The binder covers a largely helical face of an anti-sigma factor antagonist from Deinococci, where nonpolar side chains lie among serines and charged residues. All structures here are computed, and so is every verdict on whether a change strengthens, weakens or preserves binding.

Target sequence: MIEWTQPTPGVAHFTITGRLDAHEAPKLRESFERAREAGASRFEVAMDRVDFMDSSGLAAVVSGLKASRLEGGELIIVSPSPMVRKVLELTLLDQVIPIANAASSGEGSS

Starting binder sequence: MPEFSKNFLKFFVKIISELIEIFKDSKDFSKDFRKTQLKLVKRILRKTKNKPEFKDERGELKELKNFKKFLSQ

The predicted pose of the binder on its target:
Amino acid sequence: MIEWTQPTPGVAHFTITGRLDAHEAPKLRESFERAREAGASRFEVAMDRVDFMDSSGLAAVVSGLKASRLEGGELIIVSPSPMVRKVLELTLLDQVIPIANAASSGEGSS
Amino acid sequence: MPEFSKNFLKFFVKIISELIEIFKDSKDFSKDFRKTQLKLVKRILRKTKNKPEFKDERGELKELKNFKKFLSQ
Repeated sequence: MIEWTQPTPGVAHFTITGRLDAHEAPKLRESFERAREAGASRFEVAMDRVDFMDSSGLAAVVSGLKASRLEGGELIIVSPSPMVRKVLELTLLDQVIPIANAASSGEGSS
Repeated sequence: MPEFSKNFLKFFVKIISELIEIFKDSKDFSKDFRKTQLKLVKRILRKTKNKPEFKDERGELKELKNFKKFLSQ
């Protein structure tokens, strides 16, 4: 399941739940395009509830990274599940795609 | 990477095709993307060179070499 909102102008927040595979990957790509058309260039992609991801799913995320950077923004993965984190580490994409913890904005919070 | 598998090789080759398609009409590679992916491809090729357990993955290894060339441009 893929849902997205635009919490502020220029920022889109995507929530991916369950499997990110060849069936879901086109929906994610379309969601990135819709967000770009709505004026977003910063894509925050929550992946804490993704329990499976194949090559099609990862490629869809990378296409979003390209799209955001072409608009002068960035794609950030928020709280990747253990499965997603492992895939990012094995592909070294964790060294290219910024990764953030969910909702944490200050150093004083735990 | 502590261990490399045939399943990971097949997974990565599939994403290579997608990555080339994504970036083929764009000159907008980040230097970090190019460097990290080139490092990974070189590591995979080194770990699979002349290994009998990878004898049936010649097509996958050819795609890795193609991606290496693409990244070096």

The binder's first helix lays F8, F11, I15, L19 and I22 across a surface that includes the target's L90, V87, L58, A59 and V62. Its second helix brings F33, T36 and L40 against the target's T91, L92, L93 and V96. Each step makes replacements in the binder and is compared with the reference, the best design up to that point.

## Step 1: I22E

Provided I22E is present, the binder's hold on the target is predicted to stay about the same. Isoleucine, in the first helix, rests against the target's A59, S63 and K66. Glutamate gives up A59 but adds a salt bridge to the target's R29 and a hydrogen bond to S63. The polar gains may simply offset the lost nonpolar contact, and the reference is unchanged.

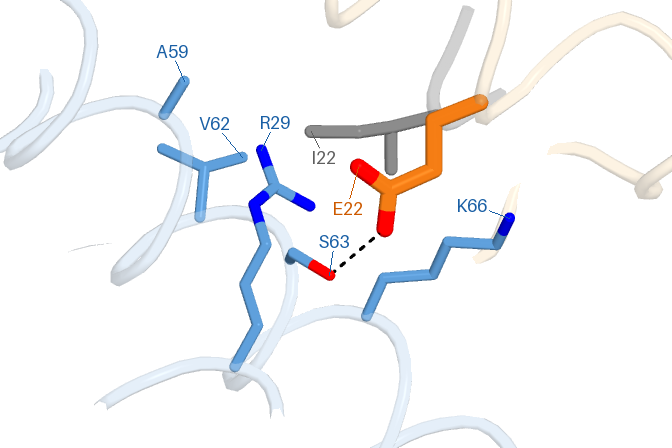
I22E near the target's R29, A59, S63 and K66, with the old side chain gray, the new one orange and target residues blue. Here and below, any dashes link polar atoms that lie close in one sampled model; the text counts only contacts that most of the models share.

## Step 2: F8A, F12W, E18R, S26G

Swapping in F8A, F12W, E18R and S26G is expected to leave a far weaker binder, and the set is dropped. No reliable arrangement of the complex emerges. Alanine removes the ring that lay on the target's L90 and T91, and arginine puts a positive charge where the binder's E18 paired with the target's R29. Either could contribute.

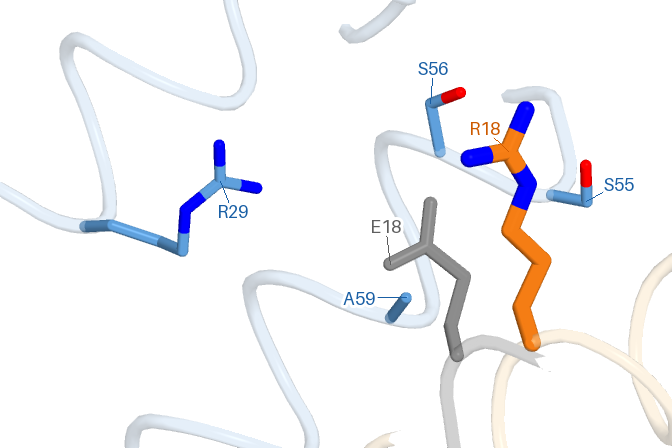
E18R with the target's R29, S55, S56 and A59.

## Step 3: F8T, I22Q, S26E, L40W

There is reason to expect that F8T, I22Q, S26E and L40W together make binding much weaker, so the reference stands. The variant cannot be placed with confidence. Threonine shrinks the side chain facing the target's L90, while tryptophan may crowd T91 and L92, but the effects cannot be separated.

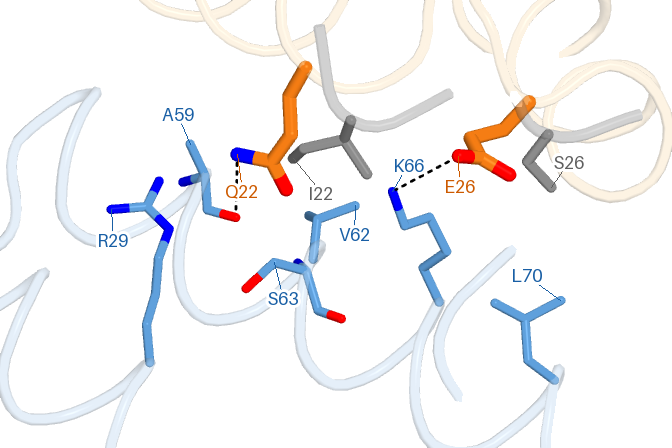
I22Q and S26E with the target's R29, S63, K66 and L70.

## Step 4: I16A, F23Y

The I16A, F23Y variant is predicted to outperform the reference, and takes its place. The binder's position 16 has no consistent target contact before or after. In the loop, Y23 lies against the target's V62 and K66 as phenylalanine did, and the binder's D28 gains a salt bridge to K66. A ring with a polar tip plausibly suits a site shared by valine and lysine, though neither replacement is tested alone.

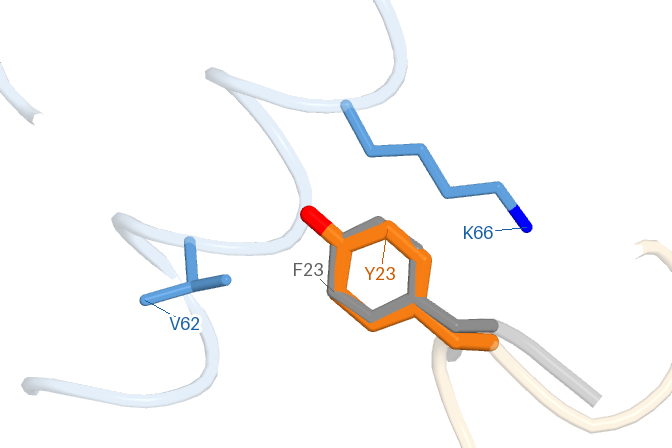
F23Y beside the target's V62 and K66.

## Step 5: L19W, Y23E

With L19W and Y23E present, the modelled hold loosens, and neither is kept. W19 adds the target's A59 to leucine's contact with V62. E23 forms a hydrogen bond to S63 and a salt bridge to K66, but leaves V62, while the binder's I22 loses A59, V62 and S63. The new polar bonds apparently do not repay the disturbed packing.

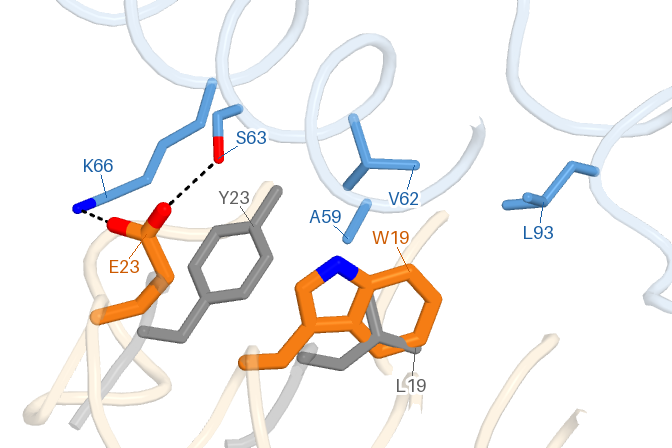
Y23E and L19W with the target's A59, V62, S63 and K66.

## Step 6: F11Y, Y23L

Introducing F11Y and Y23L is predicted to give a weaker binder, so the reference stays. Y11 keeps the ring's contacts with the target's D54, S55 and V87 and adds hydrogen bonds to the backbone of M53 and D54. L23, however, no longer reaches V62 or K66, and the binder's D28 loses its salt bridge. The loop looks the likelier source of the decline.

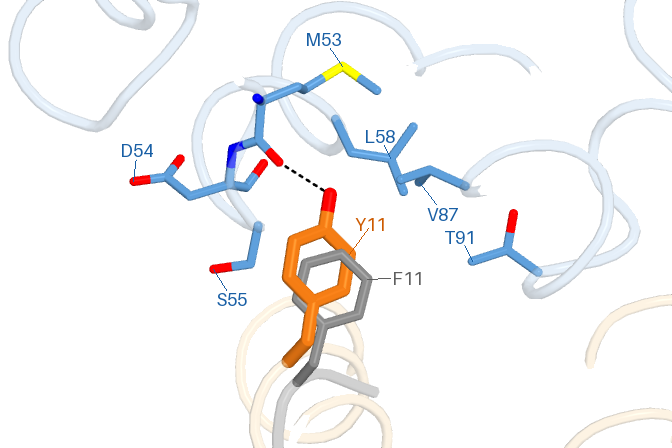
F11Y with the target's M53, D54, S55 and V87.

## Step 7: F11I, E18D, Q37F, R43H

We can expect F11I, E18D, Q37F and R43H to weaken binding greatly, and all are discarded. Without a trustworthy complex, only the old contacts offer clues. Isoleucine removes the ring over the target's V87, aspartate shortens the reach toward its R29, and phenylalanine cannot make the side-chain hydrogen bond that glutamine can offer the T91 backbone.

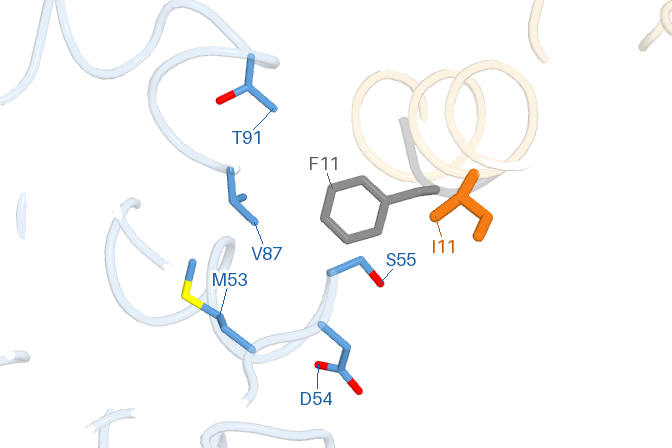
F11I laid onto the earlier design's pose, with the target's D54, S55 and V87.

## Step 8: F12D, L19Y, Y23F, F33I

The variant with F12D, L19Y, Y23F and F33I falls far below the reference in predicted binding and is set aside. Its placement is uncertain. Y23F merely restores the starting residue, so suspicion falls more on the others: a charge near the target's T91, a bulkier group at V62, and a smaller one against L93 and V96.

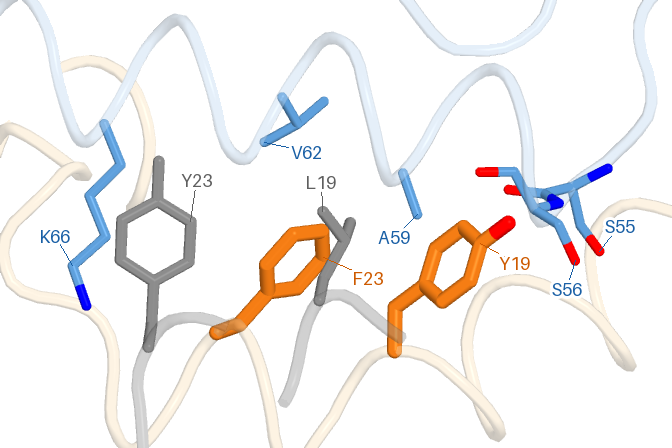
L19Y and Y23F laid onto the earlier design's pose, with the target's A59, V62 and K66.

## Step 9: F8Y, F11Y, E18M, I22P

Given F8Y, F11Y, E18M and I22P, the computed hold loosens sharply, and the reference remains. Both tyrosines add hydrogen bonds to the target's backbone, Y8 at L90 and Y11 at M53 and D54. But M18 forfeits the salt bridge to the target's R29, and P22 loses isoleucine's contacts from A59 to K66. Proline lacks a backbone amide hydrogen and may distort the end of the helix.

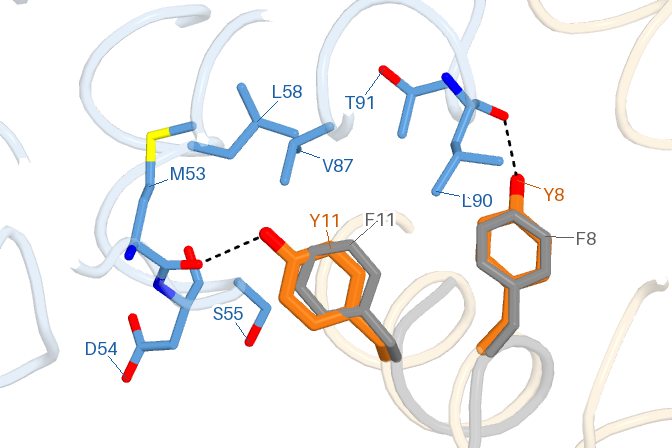
F11Y and F8Y with the target's M53, D54, V87 and L90.

## Step 10: K14N

Swapping in K14N should, by prediction, leave an about equally good binder, and it is not adopted. Lysine and asparagine both only graze the target's S55. The binder's D28 loses its salt bridge to K66 at little apparent cost, which suggests that this pairing is dispensable here.

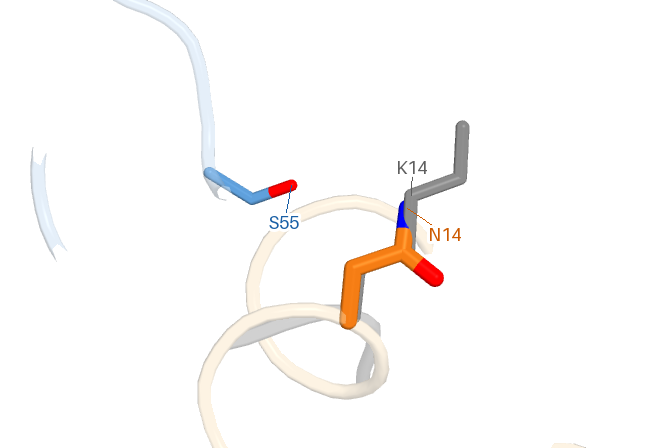
K14N near the target's S55.

## Step 11: I15F

There is reason to expect that I15F makes binding stronger, and it enters the reference. Isoleucine, midway along the first helix, contacts the target's S55 and L58. Phenylalanine keeps both and extends to A59 and V62, while the binder's F8 and F11 regain T91 and L58 respectively. The larger ring probably fills this nonpolar surface more completely, enough to outweigh the loss of E18's salt bridge and some of I22's packing.

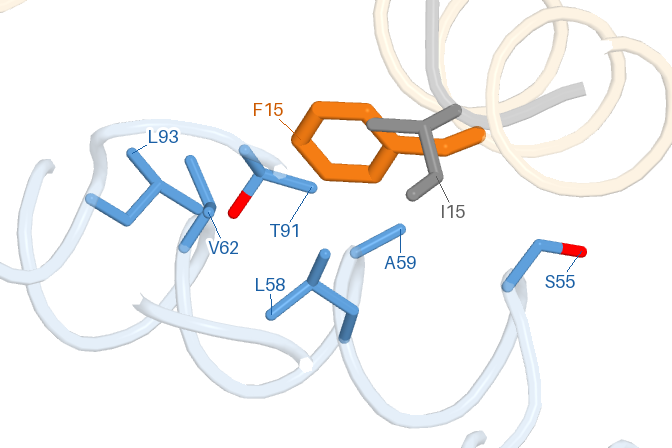
I15F with the target's S55, L58, A59 and V62.

## Step 12: K14R, F29M

In the model, the K14R, F29M variant badly underperforms the reference and goes no further. The binder's F29 lay against the target's K66 and its K14 brushed S55, but neither new residue keeps a lasting contact. The binder settles differently, with F15 leaving S55. The lost ring may have braced the loop, although arginine's part is not isolated.

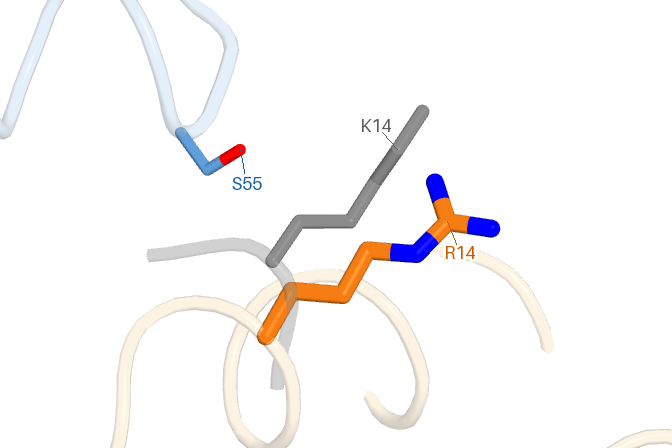
K14R near the target's S55.

## Step 13: D28N

Provided D28N is present, the hold is predicted to loosen greatly, so aspartate stays. D28 only skims the target's K66 and L70, and asparagine holds neither. The binder moves, again drawing F15 off S55. Such light contacts do not explain so large a loss; perhaps the charge helps position the loop beside the target's lysine.

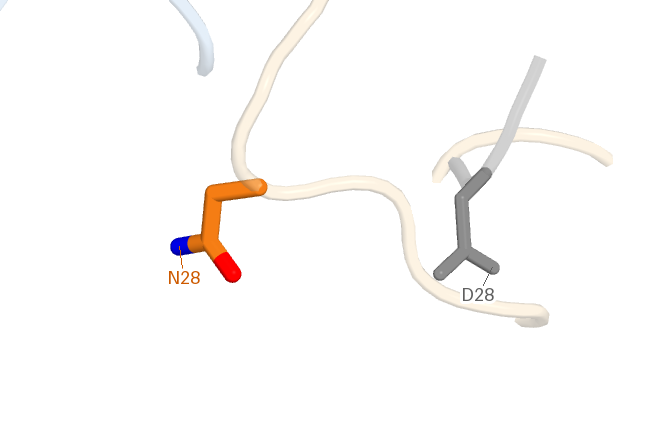
D28N, with the old binder laid onto the new pose and no target residue close enough to draw.

## Step 14: K14G, I22L, S30P, T36I

Bringing in K14G, I22L, S30P and T36I is expected to yield a stronger binder, which becomes the reference. G14 remains marginal at the target's S55. L22 settles against the target's R29, which isoleucine only brushed, and P30 trades a hydrogen bond to R69 for packing against it. In the second helix, I36 adds L92 to threonine's contact with V96. Greater nonpolar coverage is a plausible reason, but the credit belongs to the set.

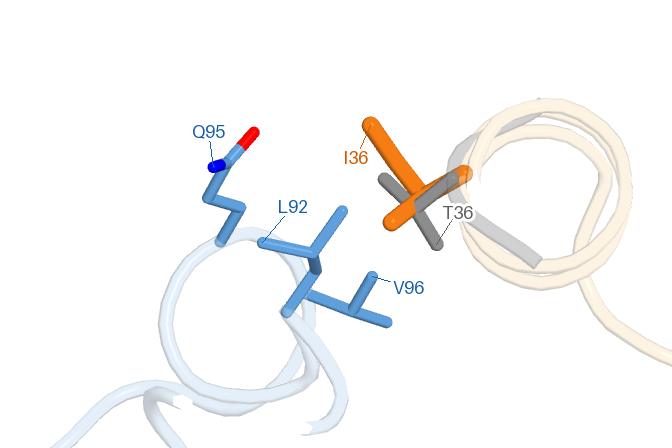
T36I with the target's L92, Q95 and V96.

## Step 15: Y23L, F33V, Q37W, R43N

The expectation is that Y23L, F33V, Q37W and R43N make binding far weaker, and none is retained. L23 still meets the target's K66, while N43 loses a faint contact with L92. V33 withdraws from V62 and L93 to V96, and W37 takes over the vacated pair while still bonding to the T91 backbone. A ring supplied from another position may be a poor substitute, though the contacts do not settle this.

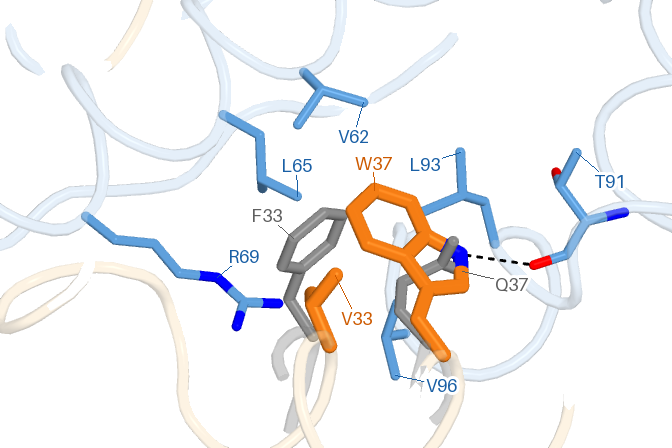
F33V and Q37W with the target's V62, T91, L93 and V96.

## Step 16: F8Q, F11E, F29Y, L40K

Predicted binding of the F8Q, F11E, F29Y, L40K variant trails the reference by a wide margin, and it is rejected. No dependable complex is found. Polar or charged groups replace the nonpolar side chains that covered the target's L58, V87, L90 and L92, and burying them would probably be costly. E11 might also be repelled by the target's D54.

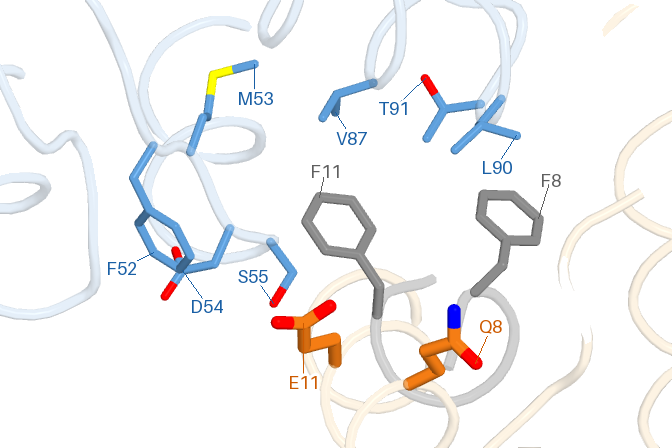
F11E and F8Q with the target's D54, S55, V87 and L90.

## Step 17: F33V, L40N

With F33V and L40N in place, the modelled hold slackens considerably, and the reference is kept. V33 only grazes the target's L65, L93 and V96, where phenylalanine sat against V62 and L93. N40 still touches L92 but exchanges packing against T91 for hydrogen bonds to the L90 and T91 backbone. Both replacements thin the second helix's nonpolar face.

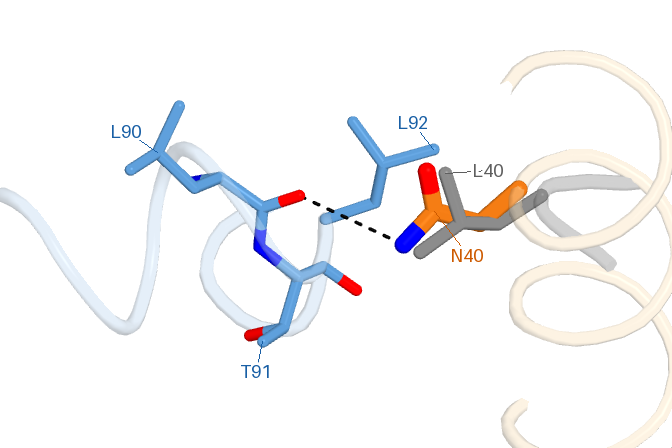
L40N with the target's L90, T91 and L92.

## Step 18: L40N

Swapping in L40N alone is predicted to leave a much weaker binder, so leucine stays. Asparagine bonds to the backbone of the target's L90 and touches L92, but loses leucine's packing against T91. This replacement is therefore sufficient for a large loss, probably because one hydrogen bond cannot repay burying an amide in place of a hydrocarbon.

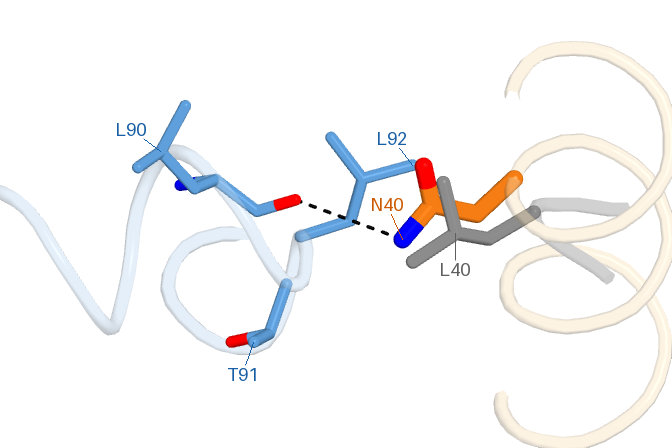
L40N as a single replacement, beside the target's L90, T91 and L92.

## What this target wants

The best design is the reference from step 14, carrying K14G, I15F, I16A, I22L, F23Y, S30P and T36I. Its interface is modelled with confidence, and its predicted binding is far better than that of the starting binder.

Final binder sequence: MPEFSKNFLKFFVGFASELIELYKDSKDFPKDFRKIQLKLVKRILRKTKNKPEFKDERGELKELKNFKKFLSQ

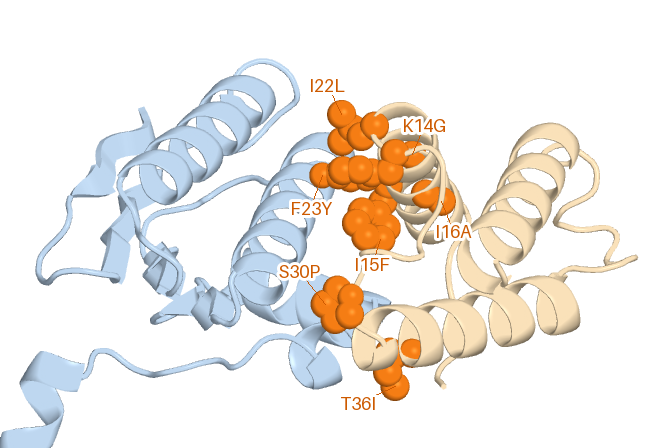
The whole final complex, with the target pale blue, the binder pale orange and side chains that differ from the start as orange spheres.

The predictions favor broad nonpolar coverage from both helices. The clearest evidence is for phenylalanine at binder position 15, spanning the target's S55, L58, A59 and V62, and leucine at 40, against T91 and L92. Around these, the preferred design uses phenylalanines at 8, 11 and 33 to cover the target's L90, V87 and L93, aliphatic side chains at 19 and 36 for V62 and V96, and Q37 to bond to the T91 backbone. Support for these choices comes only from contacts and combined replacements.

At the target's basic edge, the predictions favor keeping the binder's D28, with the rings of Y23 and F29 against K66, and P30 and D32 meeting R69. Positions 14 and 22 accept more variety. They argue against shrinking the aromatic side chains, putting proline at 22, or trading nonpolar packing for hydrogen bonds and salt bridges, an exchange that on its own does no better than break even in these models.